# Notebook: a helical minibinder against a PIN domain

The target is the PIN domain-containing protein from Exiguobacterium.

Target sequence: MIKEPVFIDANIIIHAASFRQADVFDWINSLYGQVLIHVEVLNELKTSSVRDKVDAFINNGTWVLFDPESEASIATDDLYDLYLVYLTEVRLAFQQLDEKKIREGRPLKHTSDLGEIHSLAAARLISAGLICSDDADIREVINDAELYIVNQEEQEILIRQHTFMDFCIHLKRYEVVKRSQIRKFFKTIRPHDLIVLDQHIDEI

Starting binder, 82 residues: MSSSREAKREFAEEMEAILEEIEERMEKSSSSRARLLRQAKRALLKMFERLIGDDEIDDERFEERAELILIAAYLLLKNLSQ

The predicted pose of the binder on its target:
């Protein structure tokens, strides 16, 4: 089990909900010891059955809701002001990435980054070192803007990302799920990358 | 197009004054959140340096970002008040 807190993004939740052969949410809850979800990410969940499942995890304490307007998440006005500083930092970092993409002739995505921006700002504030998201822009933003946390040993460590591929690799590494089930799930989402997944999980 | 040199100078002068005040207040403060405050100050410095160093930014985007950065700087300064 991975002990460090992890902010989960909407795209991972949607992938998990799409698989009919097993309850991938059981896999998430077995792999990660502390799952956090930002209220902005929760608001991105449009399908009522998906939203109801996530709400149940929040209500029973299996997942922790991070709501910047709640004293349970941000206890003081001083901490809220720091959240707003980090929110500005991350928002500008995503804007700078868009400009970098334009200069490099790379395509811009047409979707909002709101959930990602807020999750990274929250991670900075509470020193959460891990985000689970299948958005490739997150890794580049983290690297370009040097988005770090300070761990208990007072070391500056960049926030790490578990992509969908990383998530599936860790399901095998931590013996949460058998190889055949991991491959069936991965294939429904990213069939073109299955050979790369096999290379990683067969080395374990 | 580059931003007006006068607008960049005015922003830089204001930011440098705020950052100097932040430094002074941080030296007087014995906060249990000292690491978090230093992180926030480093974030402000990076945002400031990147905006000032952007020779390709247009005036409208410069003003929008300068306003956001100044607001963040004043929030950190307020956080250091006794």
């Amino acid at each position: 089990m991975i002990k460090e807190p992890v902010f989960i993004d909407a795209n991972i939740i949607i992938h998990a909900a799409s698989f009919r052969q097993a309850d991938v949410f059981d896999w998430i809850n077995s792999l990660y010891g502390q799952v956090l979800i930002h209220v902005e990410v929760l608001n991105e969940l449009k399908t009522s059955s998906v939203r109801d499942k996530v709400d149940a995890f929040i209500n029973n304490g299996t997942w922790v809701l991070f709501d910047p307007e709640s004293e349970a998440s941000i206890a003081t006005d001083d901490l809220y002001d720091l959240y707003l500083v980090y929110l500005t930092e991350v928002r500008l970092a995503f804007q700078q990435l868009d400009e970098k993409k334009i200069r490099e002739g790379r395509p811009l995505k047409h979707t909002s980054d709101l959930g990602e921006i807020h999750s990274l700002a929250a991670a900075r504030l509470i020193s959460a070192g891990l985000i689970c998201s299948d958005d490739a822009d997150i890794r580049e933003v983290i690297n370009d803007a040097e988005l770090y946390i300070v761990n208990q040993e007072e070391q500056e460590i960049l926030i790490r990302q578990h992509t969908f591929m990383d998530f599936c690799i860790h399901l095998k590494r931590y013996e949460v799920v058998k190889r055949s089930q991991i491959r069936k799930f991965f294939k429904t989402i990213r069939p073109h990358d299955l050979i790369v997944l096999d290379q990683h999980i067969d080395e374990i | 197009m580059s931003s007006s040199r006068e607008a960049k100078r005015e922003f830089a002068e204001e930011m440098e004054a705020i950052l100097e005040e932040i430094e002074e207040r941080m030296e007087k403060s014995s906060s249990s959140r000292a690491r978090l405050l230093r992180q926030a100050k480093r974030a402000l410095l990076k945002m400031f340096e990147r905006l000032i160093g952007d020779d390709e930014i247009d005036d409208e985007r410069f003003e929008e970002r300068a306003e956001l950065i100044l607001i963040a700087a004043y929030l950190l300064l307020k956080n250091l008040s006794q």

Every structure here is a computer model and every effect on binding is an estimate drawn from such models; none has been tested at the bench.

## Helix 2 against Y86 and E89

The first mutant carries A40L and A43F, both on the binder's helix 2. Put simply, the pair is predicted to make this binder stick to the target much less tightly, so the starting design remains the current lead. In that lead, A40 touches the target's Y86 and its backbone hydrogen-bonds to the same residue, while A43 rests against the target's E89. With the larger side chains, the model no longer places the binder reliably, so the new contacts can't be read. One inference is that two bulky residues are too much for a closely approached stretch of helix.

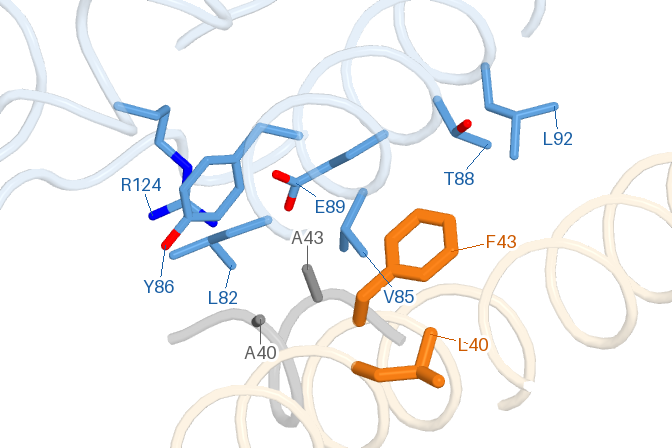
A40L and A43F among the target's L82, V85, Y86, T88, E89, L92 and R124, with old side chains in gray, new ones in orange and target residues in blue. Each close-up shows one of several predicted models, with close polar atoms joined by dashes; the text follows the consensus of the predictions, so the two can differ.

L36F and R42K come next, again on helix 2. This mutant is worth a look, because it is predicted to impair binding to the target, and the starting design stays in the lead. L36 touches the target's L82, Y86 and L125, and its backbone hydrogen-bonds to Y86; F36 keeps none of this and meets only L79. R42 pairs with the target's E156 and hydrogen-bonds to Y148, whereas K42 keeps only the charge pair. The binder's K46 gains a salt bridge with E89, but Q39 loses its contact with Y148. The loss plausibly reflects the contacts given up around Y86 and Y148, though the two mutations can't be separated.

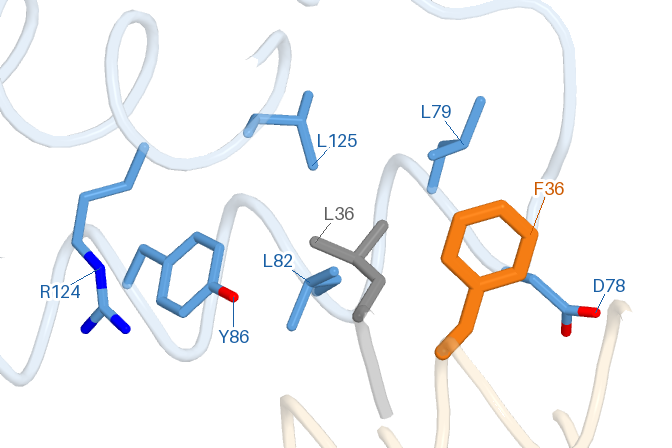
L36F beside the target's D78, L79, L82, Y86, R124 and L125.

The next mutant combines R38L and Q39N. If it is tested, it should come out about level with the current lead, which doesn't change. Position 38 has no lasting contact with the target before or after. Q39 touches the target's Y86 and Y148 and its side chain hydrogen-bonds to the backbone of Y148; N39 holds on to Y86 alone. Asparagine is shorter than glutamine, which may explain the lost reach. Elsewhere, the binder's L36 gives up Y86 but gains L79, and R50 gains A145, so the changes may roughly cancel.

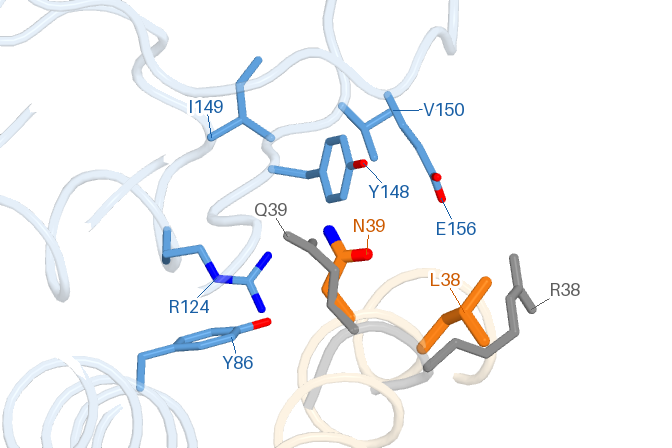
R38L and Q39N near the target's Y86, R124, Y148, I149, V150 and E156.

R38L returns, now with A43S. The predicted binding outcome for this mutant, with the starting design as the point of comparison, is a gain, and it becomes the current lead. L38 still makes no lasting contact. At position 43, alanine only rests against the target's E89, while serine hydrogen-bonds to it. That small polar group suits an acidic neighbor, and it is the likeliest source of the gain, though R38L is never tried alone. The binder's L36 also moves from L82 to D78 and L79, and R35 loses a salt bridge with E154.

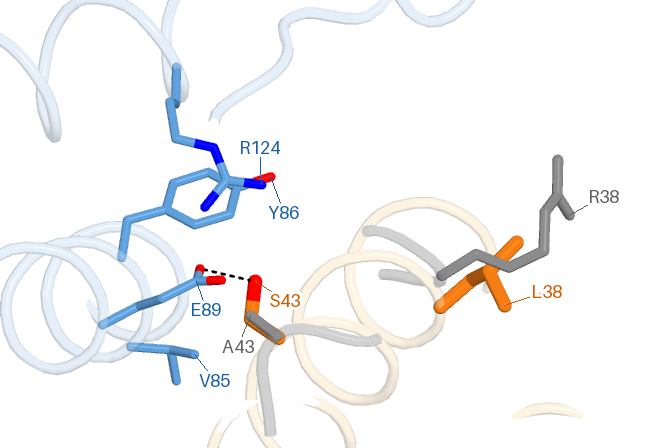
R38L and A43S near the target's V85, Y86, E89 and R124.

## Positions 43 and 46, with helix 3 alongside

S43D is paired with L68M, a mutation on helix 3. Put simply, this mutant is predicted to stick to the target far less tightly, and the lead is unchanged. S43 hydrogen-bonds to the target's E89; D43 instead brings a second negative charge close to it. D43 also forms a salt bridge with the target's R124, but that evidently doesn't rescue the design. Repulsion from E89 is a reasonable inference. M68 makes fuller contact with R91 and L92 than L68 did, while the binder's Q39 loses its hydrogen bond to Y148.

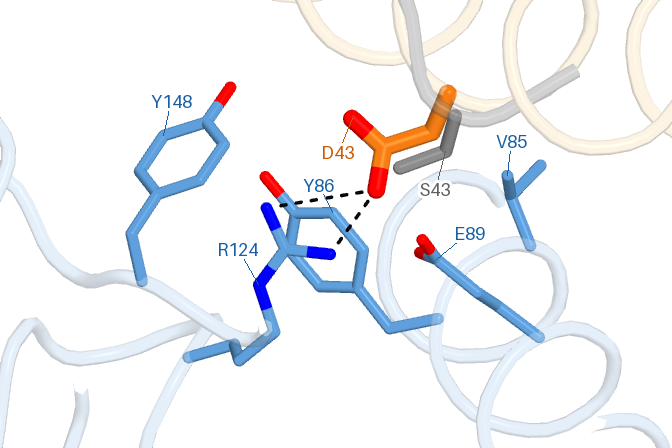
S43D beside the target's V85, Y86, E89, R124 and Y148.

K46E is joined by L68F. This mutant is worth a look, because it is predicted to impair binding to the target badly; the lead stays as it was. K46 forms a salt bridge with the target's E89, and its side chain hydrogen-bonds to the backbone of A145 and E146, despite having R124 nearby. E46 loses all of that and faces the like charge of E146. Reversing the charge beside acidic residues probably hurts. F68 does gain contact with the target's L92, so added aromatic surface there isn't enough to compensate.

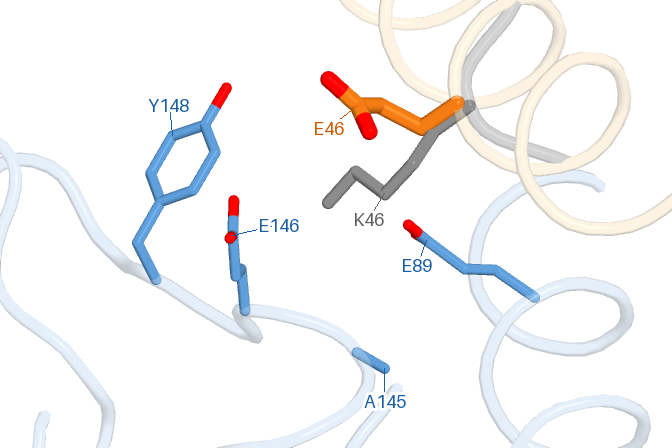
K46E beside the target's E89, A145, E146 and Y148.

L36I and S43T make up the next mutant. If tested, it should come out about level with the current lead, which is kept. I36 retains the target's D78 and L79 and adds L82. T43 gives up the hydrogen bond to E89 but still touches that residue, along with V85 and Y86. Threonine carries one more methyl group than serine, so nonpolar contact may be standing in for the lost polar one.

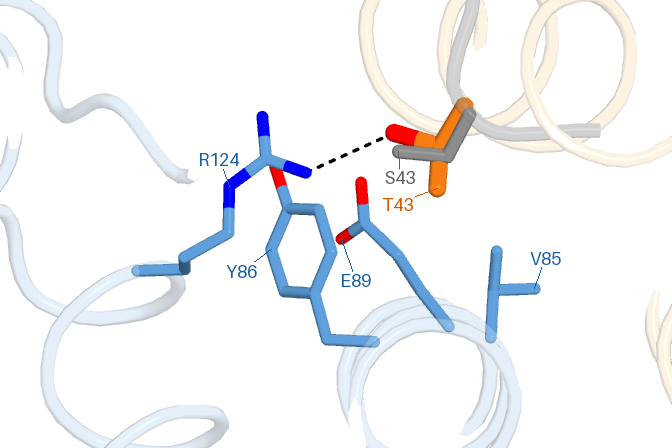
S43T beside the target's V85, Y86, E89 and R124.

K46L arrives with L75F on helix 3. The predicted binding outcome, with the current lead as the point of comparison, is a large loss, and neither mutation is carried forward. L46 has only a marginal contact with the target's A145, in place of the salt bridge to E89 and the hydrogen bonds to the backbone of A145 and E146. Leucine has no charge or polar group to replace them, which may account for much of the loss. F75 touches D81 and L84 more firmly than L75 did, but the binder's L36 loses D78 and L79, so the damage isn't confined to one position.

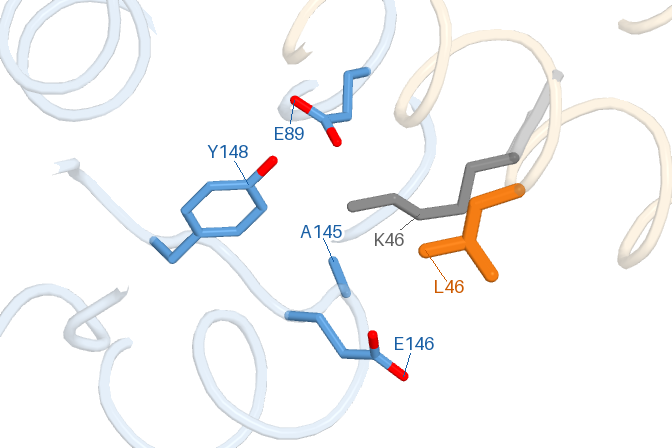
K46L beside the target's E89, A145, E146 and Y148.

## From M47 and R50 to the L92 patch

M47H and R50H sit together toward the end of helix 2. Put simply, this mutant is predicted to stick to the target much less tightly, and the lead stands. M47 lies against the target's T88, E89 and L92; H47 loses T88 but gains A93 and hydrogen bonds to Q96 and the backbone of E89. R50 hydrogen-bonds to the backbone of D144 and A145, while H50 turns to Q96. The whole binder shifts in the model, and L36 loses D78 and L79. The new hydrogen bonds don't make up for this, perhaps because a polar ring suits the nonpolar patch less well than methionine.

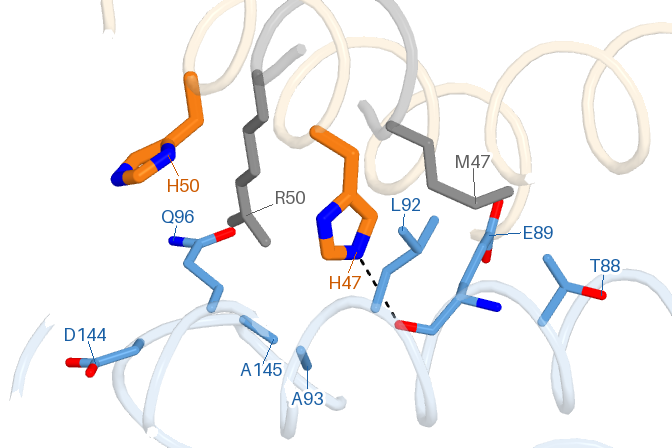
M47H and R50H near the target's T88, E89, L92, A93, Q96, D144 and A145.

L36I appears again, this time with I69S on helix 3. The mutant is worth a look, because it is predicted to impair binding to the target, and the lead holds. I36 once more keeps D78 and L79 and adds L82. I69 rests against the target's L92, but S69 only grazes L92 and T88. Swapping a greasy side chain for a small polar one beside a leucine is the likelier cause, since L36I is also part of a mutant predicted to be level.

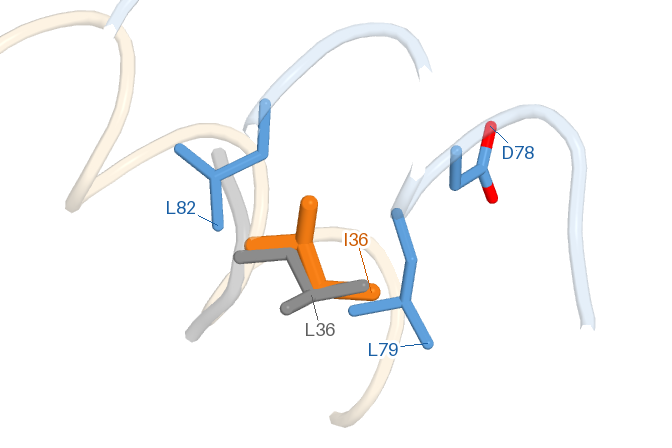
L36I beside the target's D78, L79 and L82.

## The D78 and E99 ends

R33N is combined with L36I. If tested, this mutant should come out behind the current lead, which is retained. R33 touches the target's D78 and forms a salt bridge with it; N33, which is neutral, has only a marginal contact with L79. This time I36 leaves D78 and L79 for L82 and Y86, with a backbone hydrogen bond to Y86. The binder's N79 also loses its hydrogen bond to D81. The missing charge pair at D78 is a plausible reason for the loss.

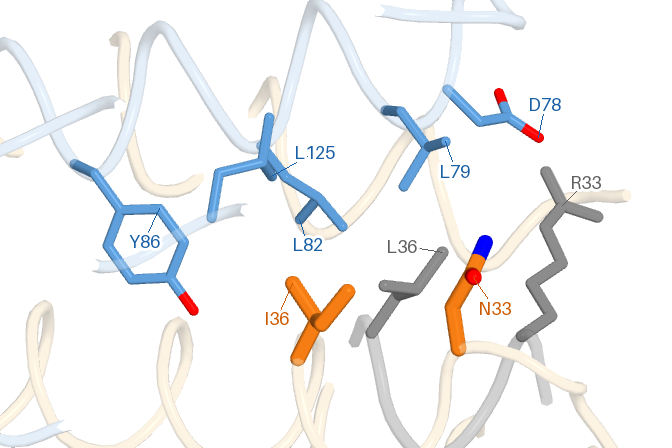
R33N and L36I near the target's D78, L79, L82, Y86 and L125.

L44F, on helix 2, goes with R65H on helix 3. The predicted binding outcome, with the current lead as the point of comparison, is a gain, and both mutations are carried forward. F44 touches the target's V85, just as L44 did. R65 rests on L92 and forms a salt bridge with E99; H65 keeps L92, touches Q95 and E99, and hydrogen-bonds to both. Histidine may suit this mixed patch of polar and nonpolar residues, but L44F could contribute too.

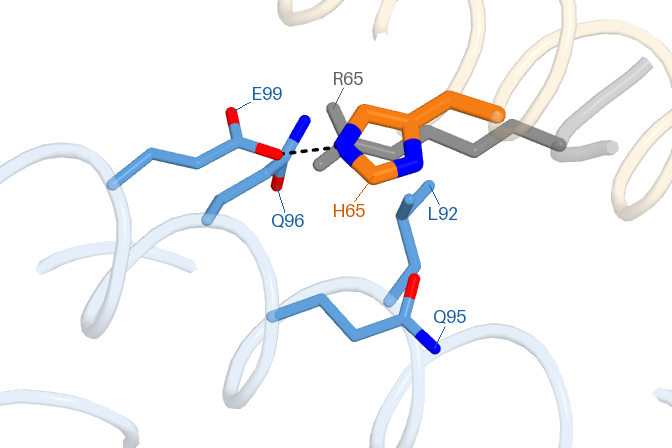
R65H beside the target's L92, Q95, Q96 and E99.

Q39N comes back with H65K. Put simply, this mutant is predicted to stick to the target less tightly, so the lead stays put. N39 keeps the target's L82 but loses the hydrogen bond to Y148. K65 forms a salt bridge with E99 and still touches L92, yet it has no contact with Q95. A charge pair alone may not replace histidine's wider set of contacts, though Q39N may share the blame.

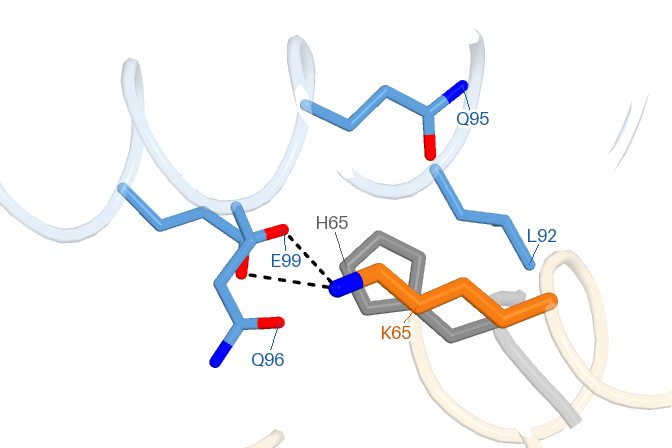
H65K beside the target's L92, Q95, Q96 and E99.

## Around D81 and R103

Q39N is tried once more, with N79I on helix 3. This mutant is worth a look, because it is predicted to impair binding to the target severely; the lead is unaffected. N39 now has only a backbone hydrogen bond to R124. N79 touches the target's D81 and hydrogen-bonds to it, while I79 touches D78, D81 and L82 without any hydrogen bond. A greasy side chain is probably a poor partner for two aspartates.

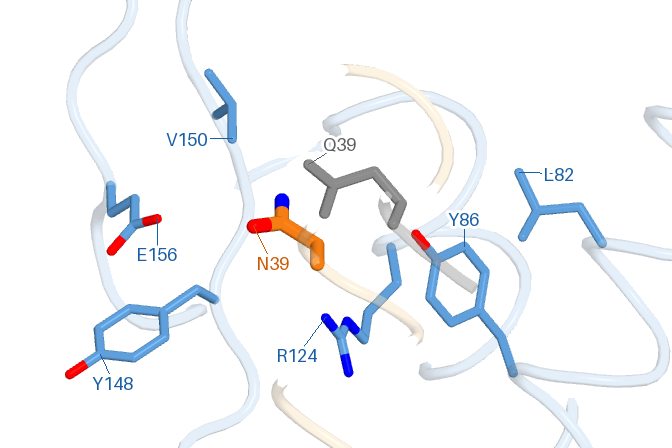
Q39N near the target's L82, Y86, R124, Y148, V150 and E156.

A40Y is paired with E56A, in the loop after helix 2. If tested, this mutant should come out far behind the current lead, which is kept. A40 touches the target's V85; Y40 reaches D81 and L82 instead, and its side chain hydrogen-bonds to the backbone of D78. E56 forms a salt bridge with R103, and A56 can only touch it. The binder's K46 also trades E89 for E146. A large ring at position 40 may disturb the neighboring contacts, and the lost charge pair may add to the harm.

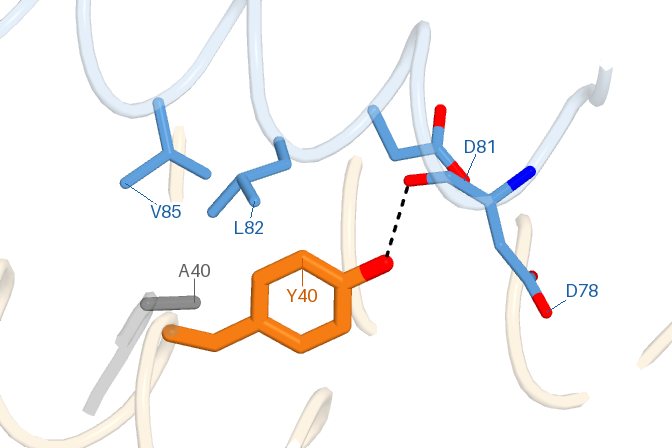
A40Y beside the target's D78, D81, L82 and V85.

R35I and L75I form the last mutant. The predicted binding outcome, with the current lead as the point of comparison, is a wash, and the lead remains. Position 35 has no lasting contact with the target in either form. L75 has a marginal contact with L84, and I75 has none. With so little interface involved, a small effect is unsurprising.

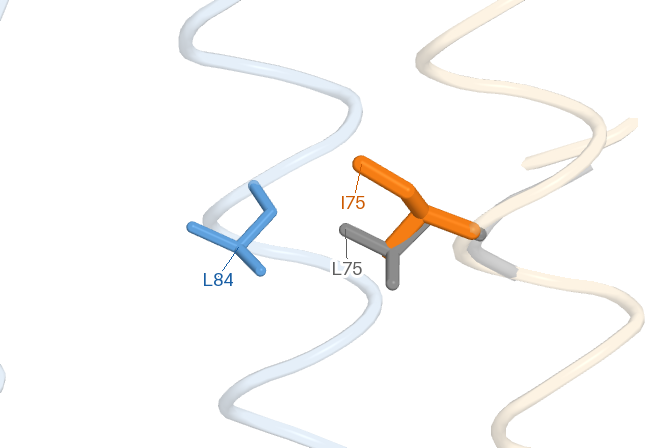
L75I beside the target's L84.

## The final design

The overall best is the mutant that added L44F and R65H to R38L and A43S. It is predicted to bind far better than the starting design, and its modeled interface is a confident one.

Final binder: MSSSREAKREFAEEMEAILEEIEERMEKSSSSRARLLLQAKRSFLKMFERLIGDDEIDDERFEEHAELILIAAYLLLKNLSQ

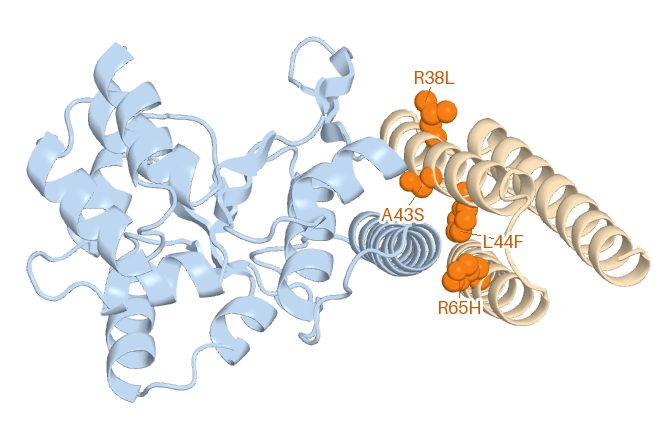
The whole final complex, with the target in pale blue, the binder in pale orange and the side chains that differ from the start shown as orange spheres.

## What this target wants from a binder

The predictions favor a binder whose helix 2 stays close to the target and meets its acidic residues with positive or small polar groups. Position 43 wants something small: serine next to E89 does well and threonine seems tolerated, but aspartate is a poor prospect. Position 40 is best left as alanine, since both larger replacements come with large predicted losses, though never alone.

K46 looks valuable for its links to E89, A145 and E146, and both glutamate and leucine there accompany large losses. R33 opposite D78 and R42 opposite E156 and Y148 also seem worth keeping. At position 36, leucine is the safe choice; isoleucine may be acceptable, while phenylalanine is doubtful.

Around L92, the predictions favor nonpolar M47 and I69, with histidine at position 65 to meet Q95 and E99. R50 should probably stay to hold the backbone near D144. N79 suits D81 better than isoleucine appears to, and E56 gives R103 a charge partner. Q39 is the cautious choice near Y148, because asparagine ranges from level to much worse depending on its companion.

What to avoid is negative charge facing E89 or E146, bulk where helix 2 runs close, and polar swaps on the L92 patch. Most of these mutations were modeled in pairs, so each lesson about a single position is a lead to test, not a settled rule.